# Nanobody mutations against Sutterella UPF0250 protein GBM95_00095

A leucine at the very end of the chain marked the binding site on the target, UPF0250 protein GBM95_00095 from Sutterella. Every structure described here, and every gain, loss or lack of change, was computed rather than measured.

Target sequence: MTEAEKKDVVTIDSEVVQDKESEQLKEAVEQSEALMKFPMEFPIKVMGDASPSFPKEIIGITKSHFEDFDEKNVAVTWSRTRKYQCVTITVTARSREQLDDMYRALTACPMVKYAL

Starting nanobody: EVQLLESGGGLVQPGGSLRLSCAASGFTFLLSAMSWVRQAPGKGPEWVSGINGFGSRTYYADSVKGRFTISRDNSKNTLYLQMNSLRAEDTAVYYCARGDDVDGEPFFDYRGQGTLVTVSS

The predicted pose of the binder on its target:
Amino acid sequence: MTEAEKKDVVTIDSEVVQDKESEQLKEAVEQSEALMKFPMEFPIKVMGDASPSFPKEIIGITKSHFEDFDEKNVAVTWSRTRKYQCVTITVTARSREQLDDMYRALTACPMVKYAL
Amino acid sequence: EVQLLESGGGLVQPGGSLRLSCAASGFTFLLSAMSWVRQAPGKGPEWVSGINGFGSRTYYADSVKGRFTISRDNSKNTLYLQMNSLRAEDTAVYYCARGDDVDGEPFFDYRGQGTLVTVSS
Repeated sequence: MTEAEKKDVVTIDSEVVQDKESEQLKEAVEQSEALMKFPMEFPIKVMGDASPSFPKEIIGITKSHFEDFDEKNVAVTWSRTRKYQCVTITVTARSREQLDDMYRALTACPMVKYAL
Repeated sequence: EVQLLESGGGLVQPGGSLRLSCAASGFTFLLSAMSWVRQAPGKGPEWVSGINGFGSRTYYADSVKGRFTISRDNSKNTLYLQMNSLRAEDTAVYYCARGDDVDGEPFFDYRGQGTLVTVSS
């Protein structure tokens, strides 16, 4: 018996569409901020089309937003078909605004399919 | 131990609505990106929607955009999917998934047992 059934790959067979911040999302983020205790370690998972430059671009954005970022704390993985790379960075976040700015920069990056 | 427990599925007529819930435990929910994944009979899993840890970014598959809304309540460690204007093709087992990297699972390192949604007249 193959292991394919235990290793089913979730397919993204539709265009992934970024939803913009809305008034409802702002209220939810404010409630979540009350649960955050800064400074804190915060992992961010960034997915995009696989290329040699994709992890470098994500690291560059991260360094411009987090002065104490350690480049050695980066994990890079590939999707099963190797069409996509996933870069996981862990940052020391000092405010919700710092994280918001980071997510905006990632979302604006053409190489990024999503940032979670 | 990581646990994800989906609920809220059931039988509904086309055009109807359901709200799915996913109770999470065993990890720091606020720090985790979350997704909904569905698997229709005889098909492979299909990603439906995702949300970042503190809820500021949401993403939807084109097939559900405008009809489904993902949300989370980090004070209750709960993920939600509001499903409106349901269609027969939405019939599937819906899974809550934690979005992290795992070998061979590019976006998800854990998912629950699922809850069945059946849309039928």

Residues were numbered sequentially along each chain, not by an antibody scheme. The starting nanobody served as the first running best.

1. The first design had serine in place of Thr58, a CDR2 residue that grazed target Val17, Asp19 and Leu25. Predicted binding was about the same, and threonine stayed. The pose shifted and serine brushed only Leu25, suggesting that the threonine methyl contributed little.

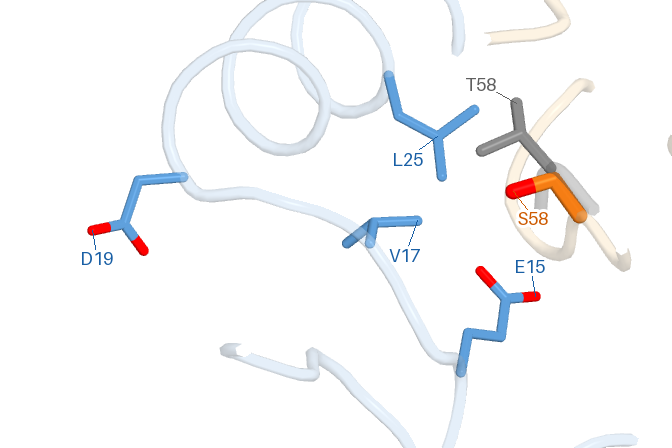
Thr58 (old side chain, gray) and serine (new, orange), with target Val17, Asp19 and Leu25 (blue). Dashes in these pictures mark polar contacts in a single prediction; the discussion ignores those that don't recur across predictions.

2. Phenylalanine went in place of CDR2 Tyr59, which lay against target Val16, Gln18, Tyr114 and Leu116 and hydrogen-bonded to the Ala115 backbone. The modelled interaction got weaker. The ring still met Tyr114, Ala115 and Leu116, but the missing hydroxyl bond probably mattered. Binder Asp100 also lost its salt bridge to target Lys45.

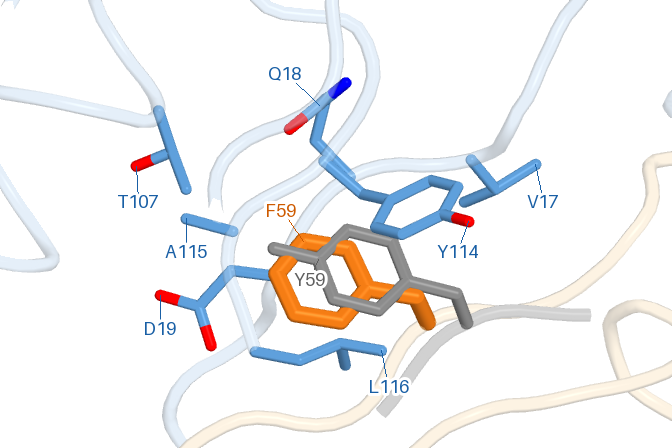
Phenylalanine in place of Tyr59, with target Tyr114, Ala115 and Leu116.

3. This design carried valine in place of CDR2 Ser56, which lightly touched target Val29 and Asp100. It was less likely to bind, by the model. No reliable pose emerged, and serine's faint contacts did not explain the loss.

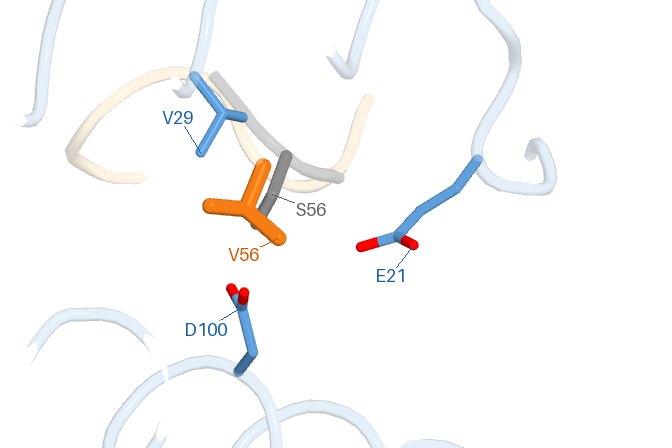
Valine in place of Ser56, overlaid on the earlier pose with target Val29 and Asp100.

4. Phenylalanine was tried in place of CDR2 Asn52, which nestled against target Tyr103 and Leu116. Predicted binding was far weaker. The nanobody could not be placed with confidence, perhaps because this spot needed a compact polar group.

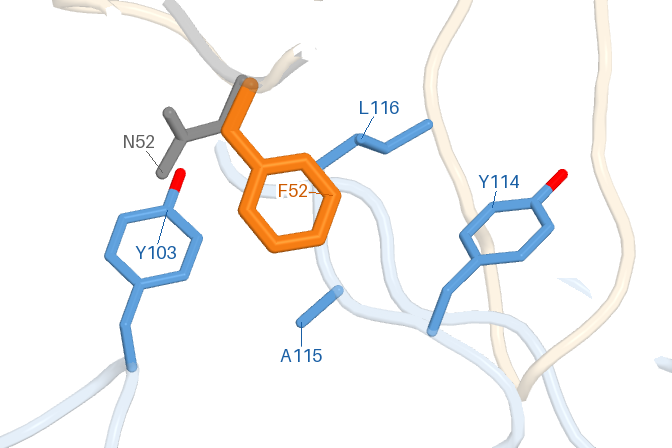
Phenylalanine in place of Asn52, overlaid on the earlier pose with target Tyr103 and Leu116.

5. Arginine in place of Tyr59 came with phenylalanine in place of CDR3 Asp101. The tyrosine had bonded to the target's Ala115 backbone, and the aspartate to its Thr77. The pair was predicted to be severely damaging. Both original bonding groups were gone, but no dependable pose remained and neither mutation could be singled out.

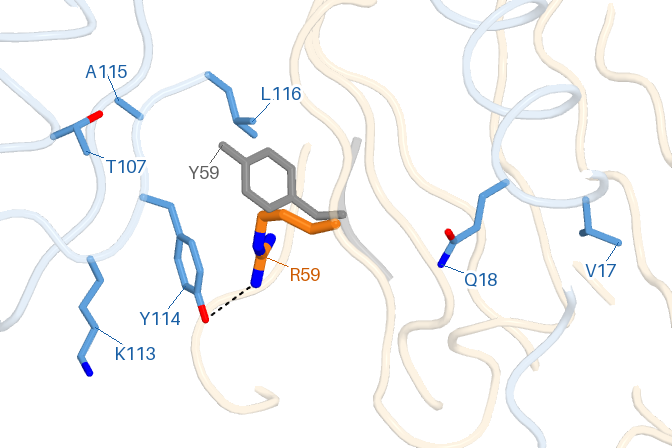
Arginine in place of Tyr59, with target Tyr114, Ala115 and Leu116.

6. CDR1 received glutamine in place of Leu31, which rested on target Phe42 and Pro43. The modelled interaction got stronger, making this the running best. Glutamine met target Met40 and hydrogen-bonded to the Glu41 backbone. Satisfying that strand's polar backbone, which a leucine side chain cannot do, probably helped, even though binder Asp100 lost its salt bridge.

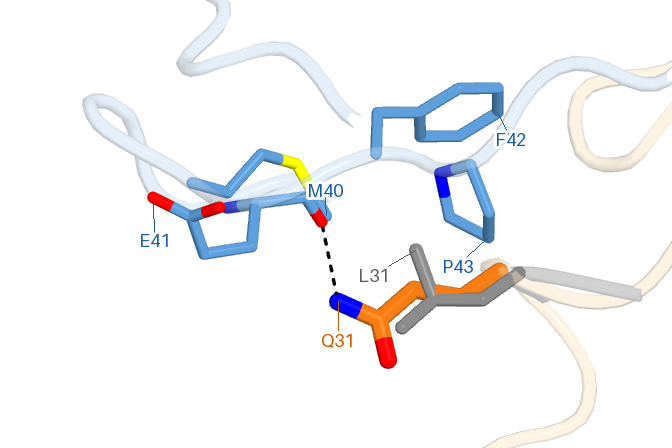
Glutamine in place of Leu31, with target Met40, Glu41, Phe42 and Pro43.

7. With Gln31 carried forward, tyrosine went in place of CDR2 Arg57 and isoleucine in place of CDR3 Val102. Arginine had formed a salt bridge with target Glu21 and touched Tyr103, close to the like-charged Arg104; valine had touched target Ser79. Predicted binding was much weaker. The pose became uncertain, possibly through loss of the salt bridge, though neither mutation was tested alone.

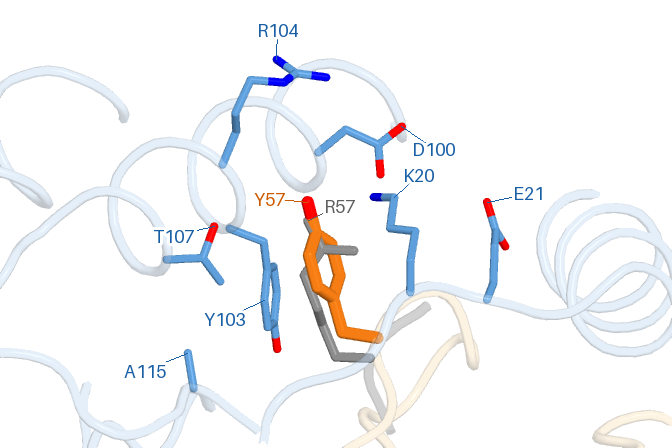
Tyrosine in place of Arg57, with target Glu21, Tyr103 and Arg104.

8. Threonine stood in place of CDR2 Ile51, which only skimmed target Leu116. The design was far less likely to bind, by the model. It had no trustworthy pose. So faint a contact could not account for this; isoleucine may instead have supported the nanobody's own fold.

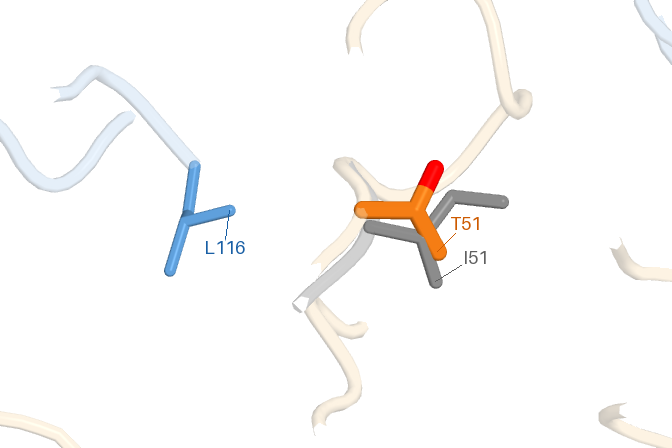
Threonine in place of Ile51, with target Leu116.

9. CDR2 took serine in place of Gly53 and alanine in place of Phe54. Glycine had brushed target Phe42, while the ring sat among target Val29, Met36, Phe42, Arg96, Leu99 and Tyr103. The modelled interaction got far weaker. No convincing pose was found. Emptying that largely hydrophobic pocket was a plausible cause, although serine could also have strained the loop.

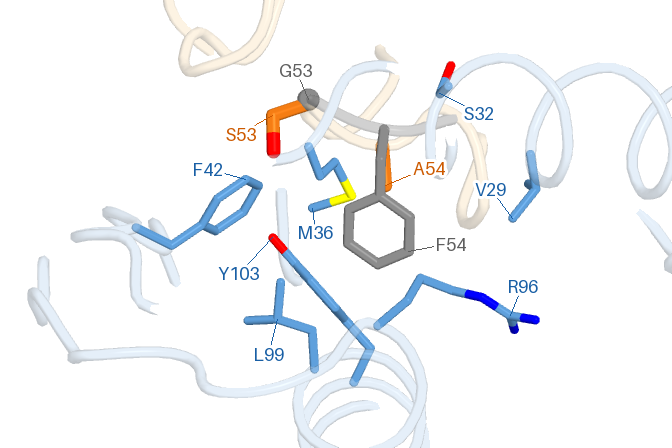
Serine and alanine in place of Gly53 and Phe54, overlaid on the earlier pose with target Met36, Phe42, Leu99 and Tyr103.

10. CDR3 took serine in place of Asp101, which by then only grazed target Ile12, and isoleucine in place of Val102, which contacted target Ser79. The pair was predicted to be advantageous and joined Gln31 in the running best. Isoleucine lay against target Met47, Tyr84 and Tyr114, while serine just reached Tyr114. Added hydrophobic packing or the removed charge could each have helped.

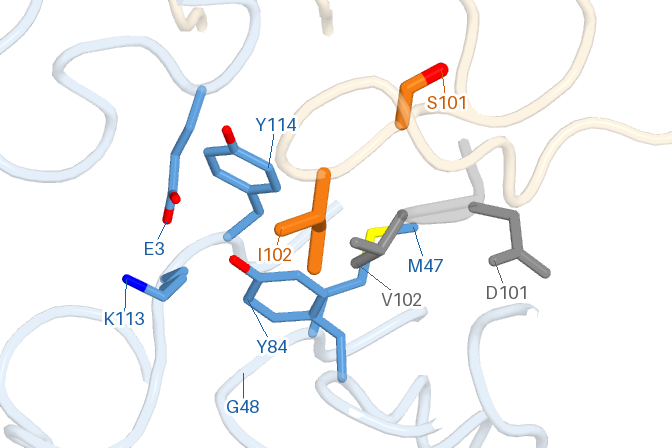
Serine and isoleucine in place of Asp101 and Val102, with target Met47, Tyr84 and Tyr114 and the old binder overlaid on the new pose.

11. Leucine returned in place of Gln31, which bonded to the target's Glu41 backbone and touched Pro43. Predicted binding was far weaker. The pose was unresolved, again suggesting that the hydrogen bond mattered. Since the starting nanobody had docked with leucine here, the penalty seemed to depend on the surrounding sequence.

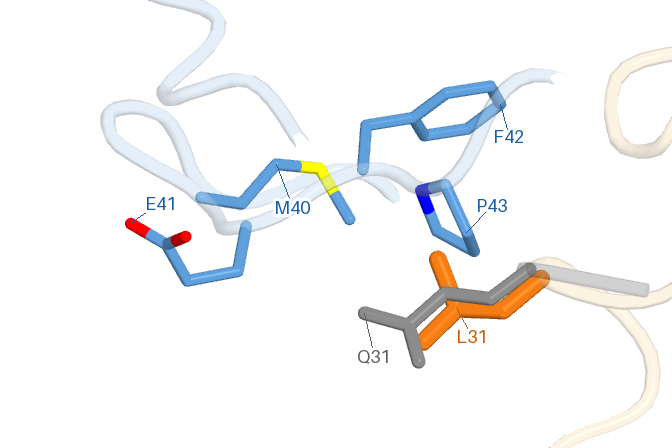
Leucine in place of Gln31, with target Glu41 and Pro43.

12. Tyrosines went in place of Asn52, beside target Tyr103 and Leu116, and CDR3 Glu105, which hydrogen-bonded to target Ser79 and Thr81 and the backbone of Arg80 and Thr81. The model rated binding much less likely. It gave no reliable pose. Crowding at binder position 52 or losing glutamate's hold on the target loop could have been responsible.

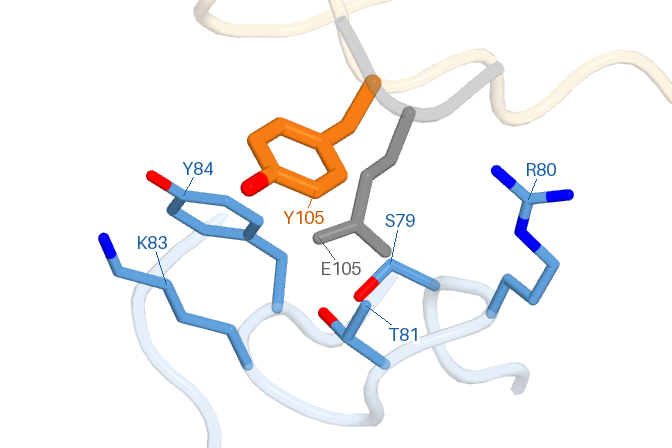
Tyrosine in place of Glu105, with target Ser79, Arg80 and Thr81.

13. Alanine was put in place of Ser101, which had little contact beyond a brush with target Tyr114. The mutation was predicted to be tolerated, leaving the running best unchanged. Alanine grazed target Val10, and binder Asp100 regained its salt bridge to target Lys45, apparently with little net benefit.

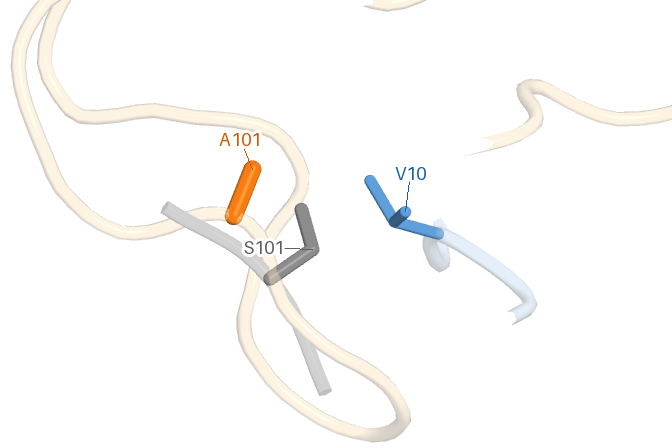
Alanine in place of Ser101, with target Val10 and the old binder overlaid on the new pose.

14. The next design had alanine in place of CDR3 Asp100, which pressed against target Met47 and Leu116. The modelled interaction got far stronger, and this became the running best. Alanine kept the Met47 contact as the pose shifted. Binder Arg57 reached target Thr107, while target Lys113 gained packing from binder Ile102 and a salt bridge from binder Asp103. Removing a charge from hydrophobic surroundings probably spared the cost of stripping away its water.

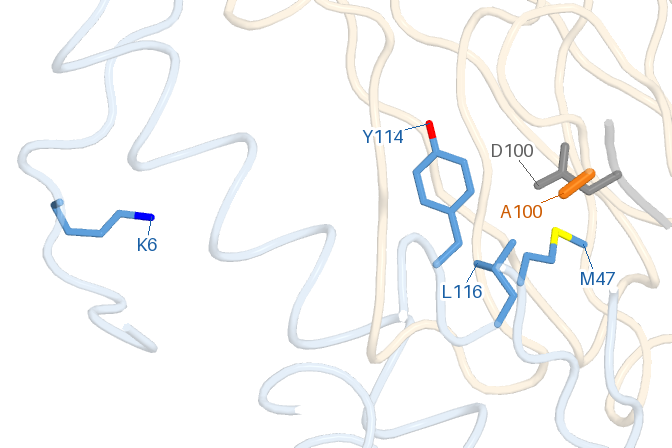
Alanine in place of Asp100, with target Met47, Tyr114 and Leu116.

15. With Ala100 retained, leucine went in place of Asn52, still against target Tyr103 and Leu116. This was predicted to be highly damaging. No credible pose remained. As leucine is only modestly larger than asparagine, polarity or shape seemed to matter here, beyond bulk alone.

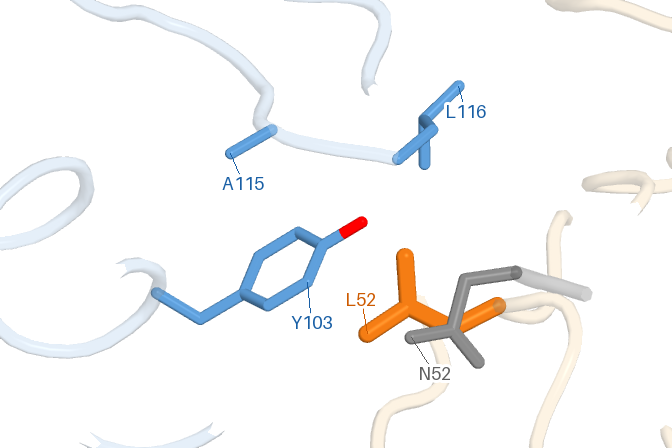
Leucine in place of Asn52, with target Tyr103, Ala115 and Leu116.

16. Tryptophan in place of Tyr59 accompanied leucine in place of Glu105. The old residues had hydrogen-bonded to the target's Ala115 backbone and Ser79–Thr81 loop, respectively. Predicted binding was much weaker. In a shifted pose, both replacements touched those regions without the bonds, and binder Asp103 lost its salt bridge. Packing apparently could not replace the polar contacts.

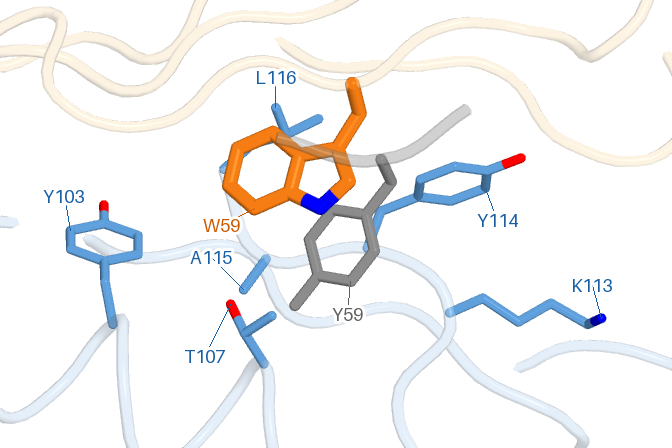
Tryptophan in place of Tyr59, with target Tyr114, Ala115 and Leu116.

17. Methionine went in place of Gly53, which skimmed target Phe42, and isoleucine in place of Tyr59, which held target Tyr114 through Leu116. The modelled interaction got much weaker. Methionine leaned on Phe42 and isoleucine on Tyr114 and Leu116, but the Ala115 bond vanished. Binder Leu30, Trp47 and Asn52 also lost contacts, suggesting that the pair disturbed the wider fit.

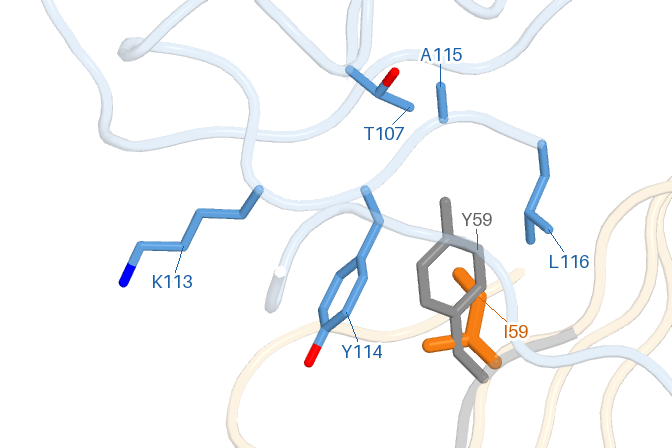
Isoleucine in place of Tyr59, with target Tyr114, Ala115 and Leu116.

18. This design combined serine in place of CDR1 Ala33, which sat against target Leu116, with glycine in place of Ser56, which had no consistent partner. It was far less likely to bind, by the model. Ser33 scarcely reached Leu116, glycine found no partner, and binder Arg57 lost target Thr107. Polarity beside the leucine or a looser CDR2 may have been the cause.

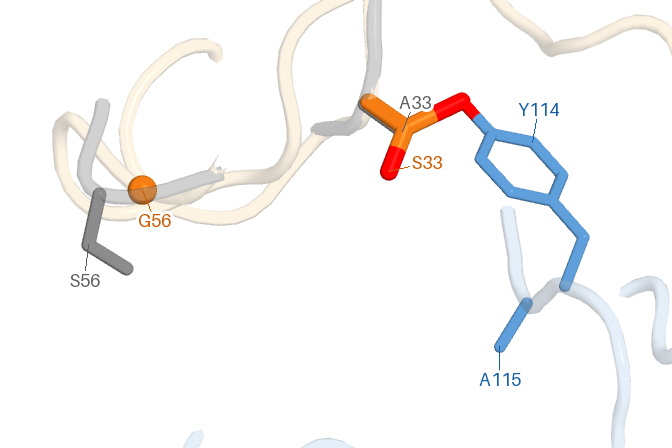
Serine and glycine in place of Ala33 and Ser56, with target Tyr114 and Ala115 and the old binder overlaid on the new pose.

19. Proline was tried in place of CDR3 Phe107, which lay among target Met47, Trp78, Ser79, Tyr84, Gln85 and Cys86. Predicted binding was weaker. Proline made no lasting target contact, and gains elsewhere apparently did not offset the missing ring and the packing lost by binder Gln31, Ala100 and Ile102.

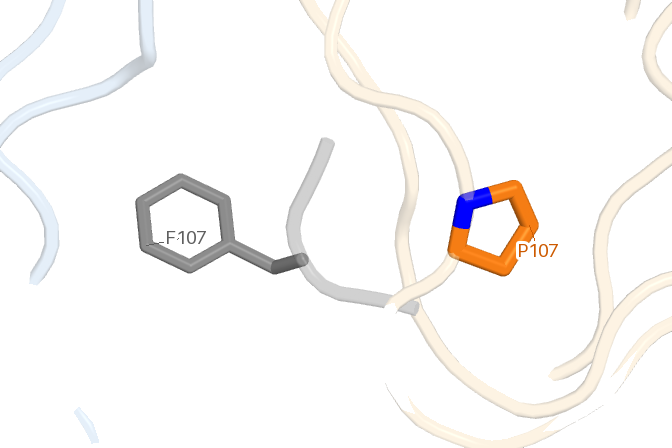
Proline in place of Phe107, with the old binder overlaid on the new pose.

The overall best was design 14, carrying Gln31, Ala100, Ser101 and Ile102. Its interface was confidently modelled, and its predicted binding was far stronger than at the start.

Final nanobody: EVQLLESGGGLVQPGGSLRLSCAASGFTFLQSAMSWVRQAPGKGPEWVSGINGFGSRTYYADSVKGRFTISRDNSKNTLYLQMNSLRAEDTAVYYCARGASIDGEPFFDYRGQGTLVTVSS

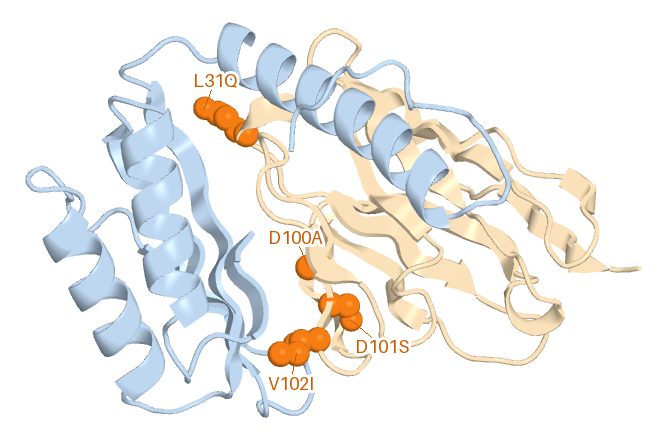
The final complex, with the target pale blue, the binder pale orange and the mutated side chains as orange spheres.

For this target, the predictions favored hydrophobic packing joined by well-placed hydrogen bonds. Aromatic binder residues covered the nonpolar patches: Phe54 by target Phe42 and Tyr103, and Phe107 by target Met47 and Tyr84. Near that methionine, small, uncharged alanine suited binder position 100. Binder Ile102 added packing, though its predicted benefit was seen only alongside Ser101, where alanine served about equally well.

The favored polar groups reached the target's backbone: binder Gln31 to Glu41, Tyr59 to Ala115 and, on evidence from paired mutations only, Glu105 to Arg80 and Thr81. Beside the target's terminal Leu116, the predictions favored keeping compact, polar Asn52 and, less certainly, Ala33. They argued against hydrophobic or aromatic residues at binder position 52, aspartate at 100, removing the Tyr59 hydroxyl, and assuming that lightly contacting residues such as Ile51 and Ser56 were free to change.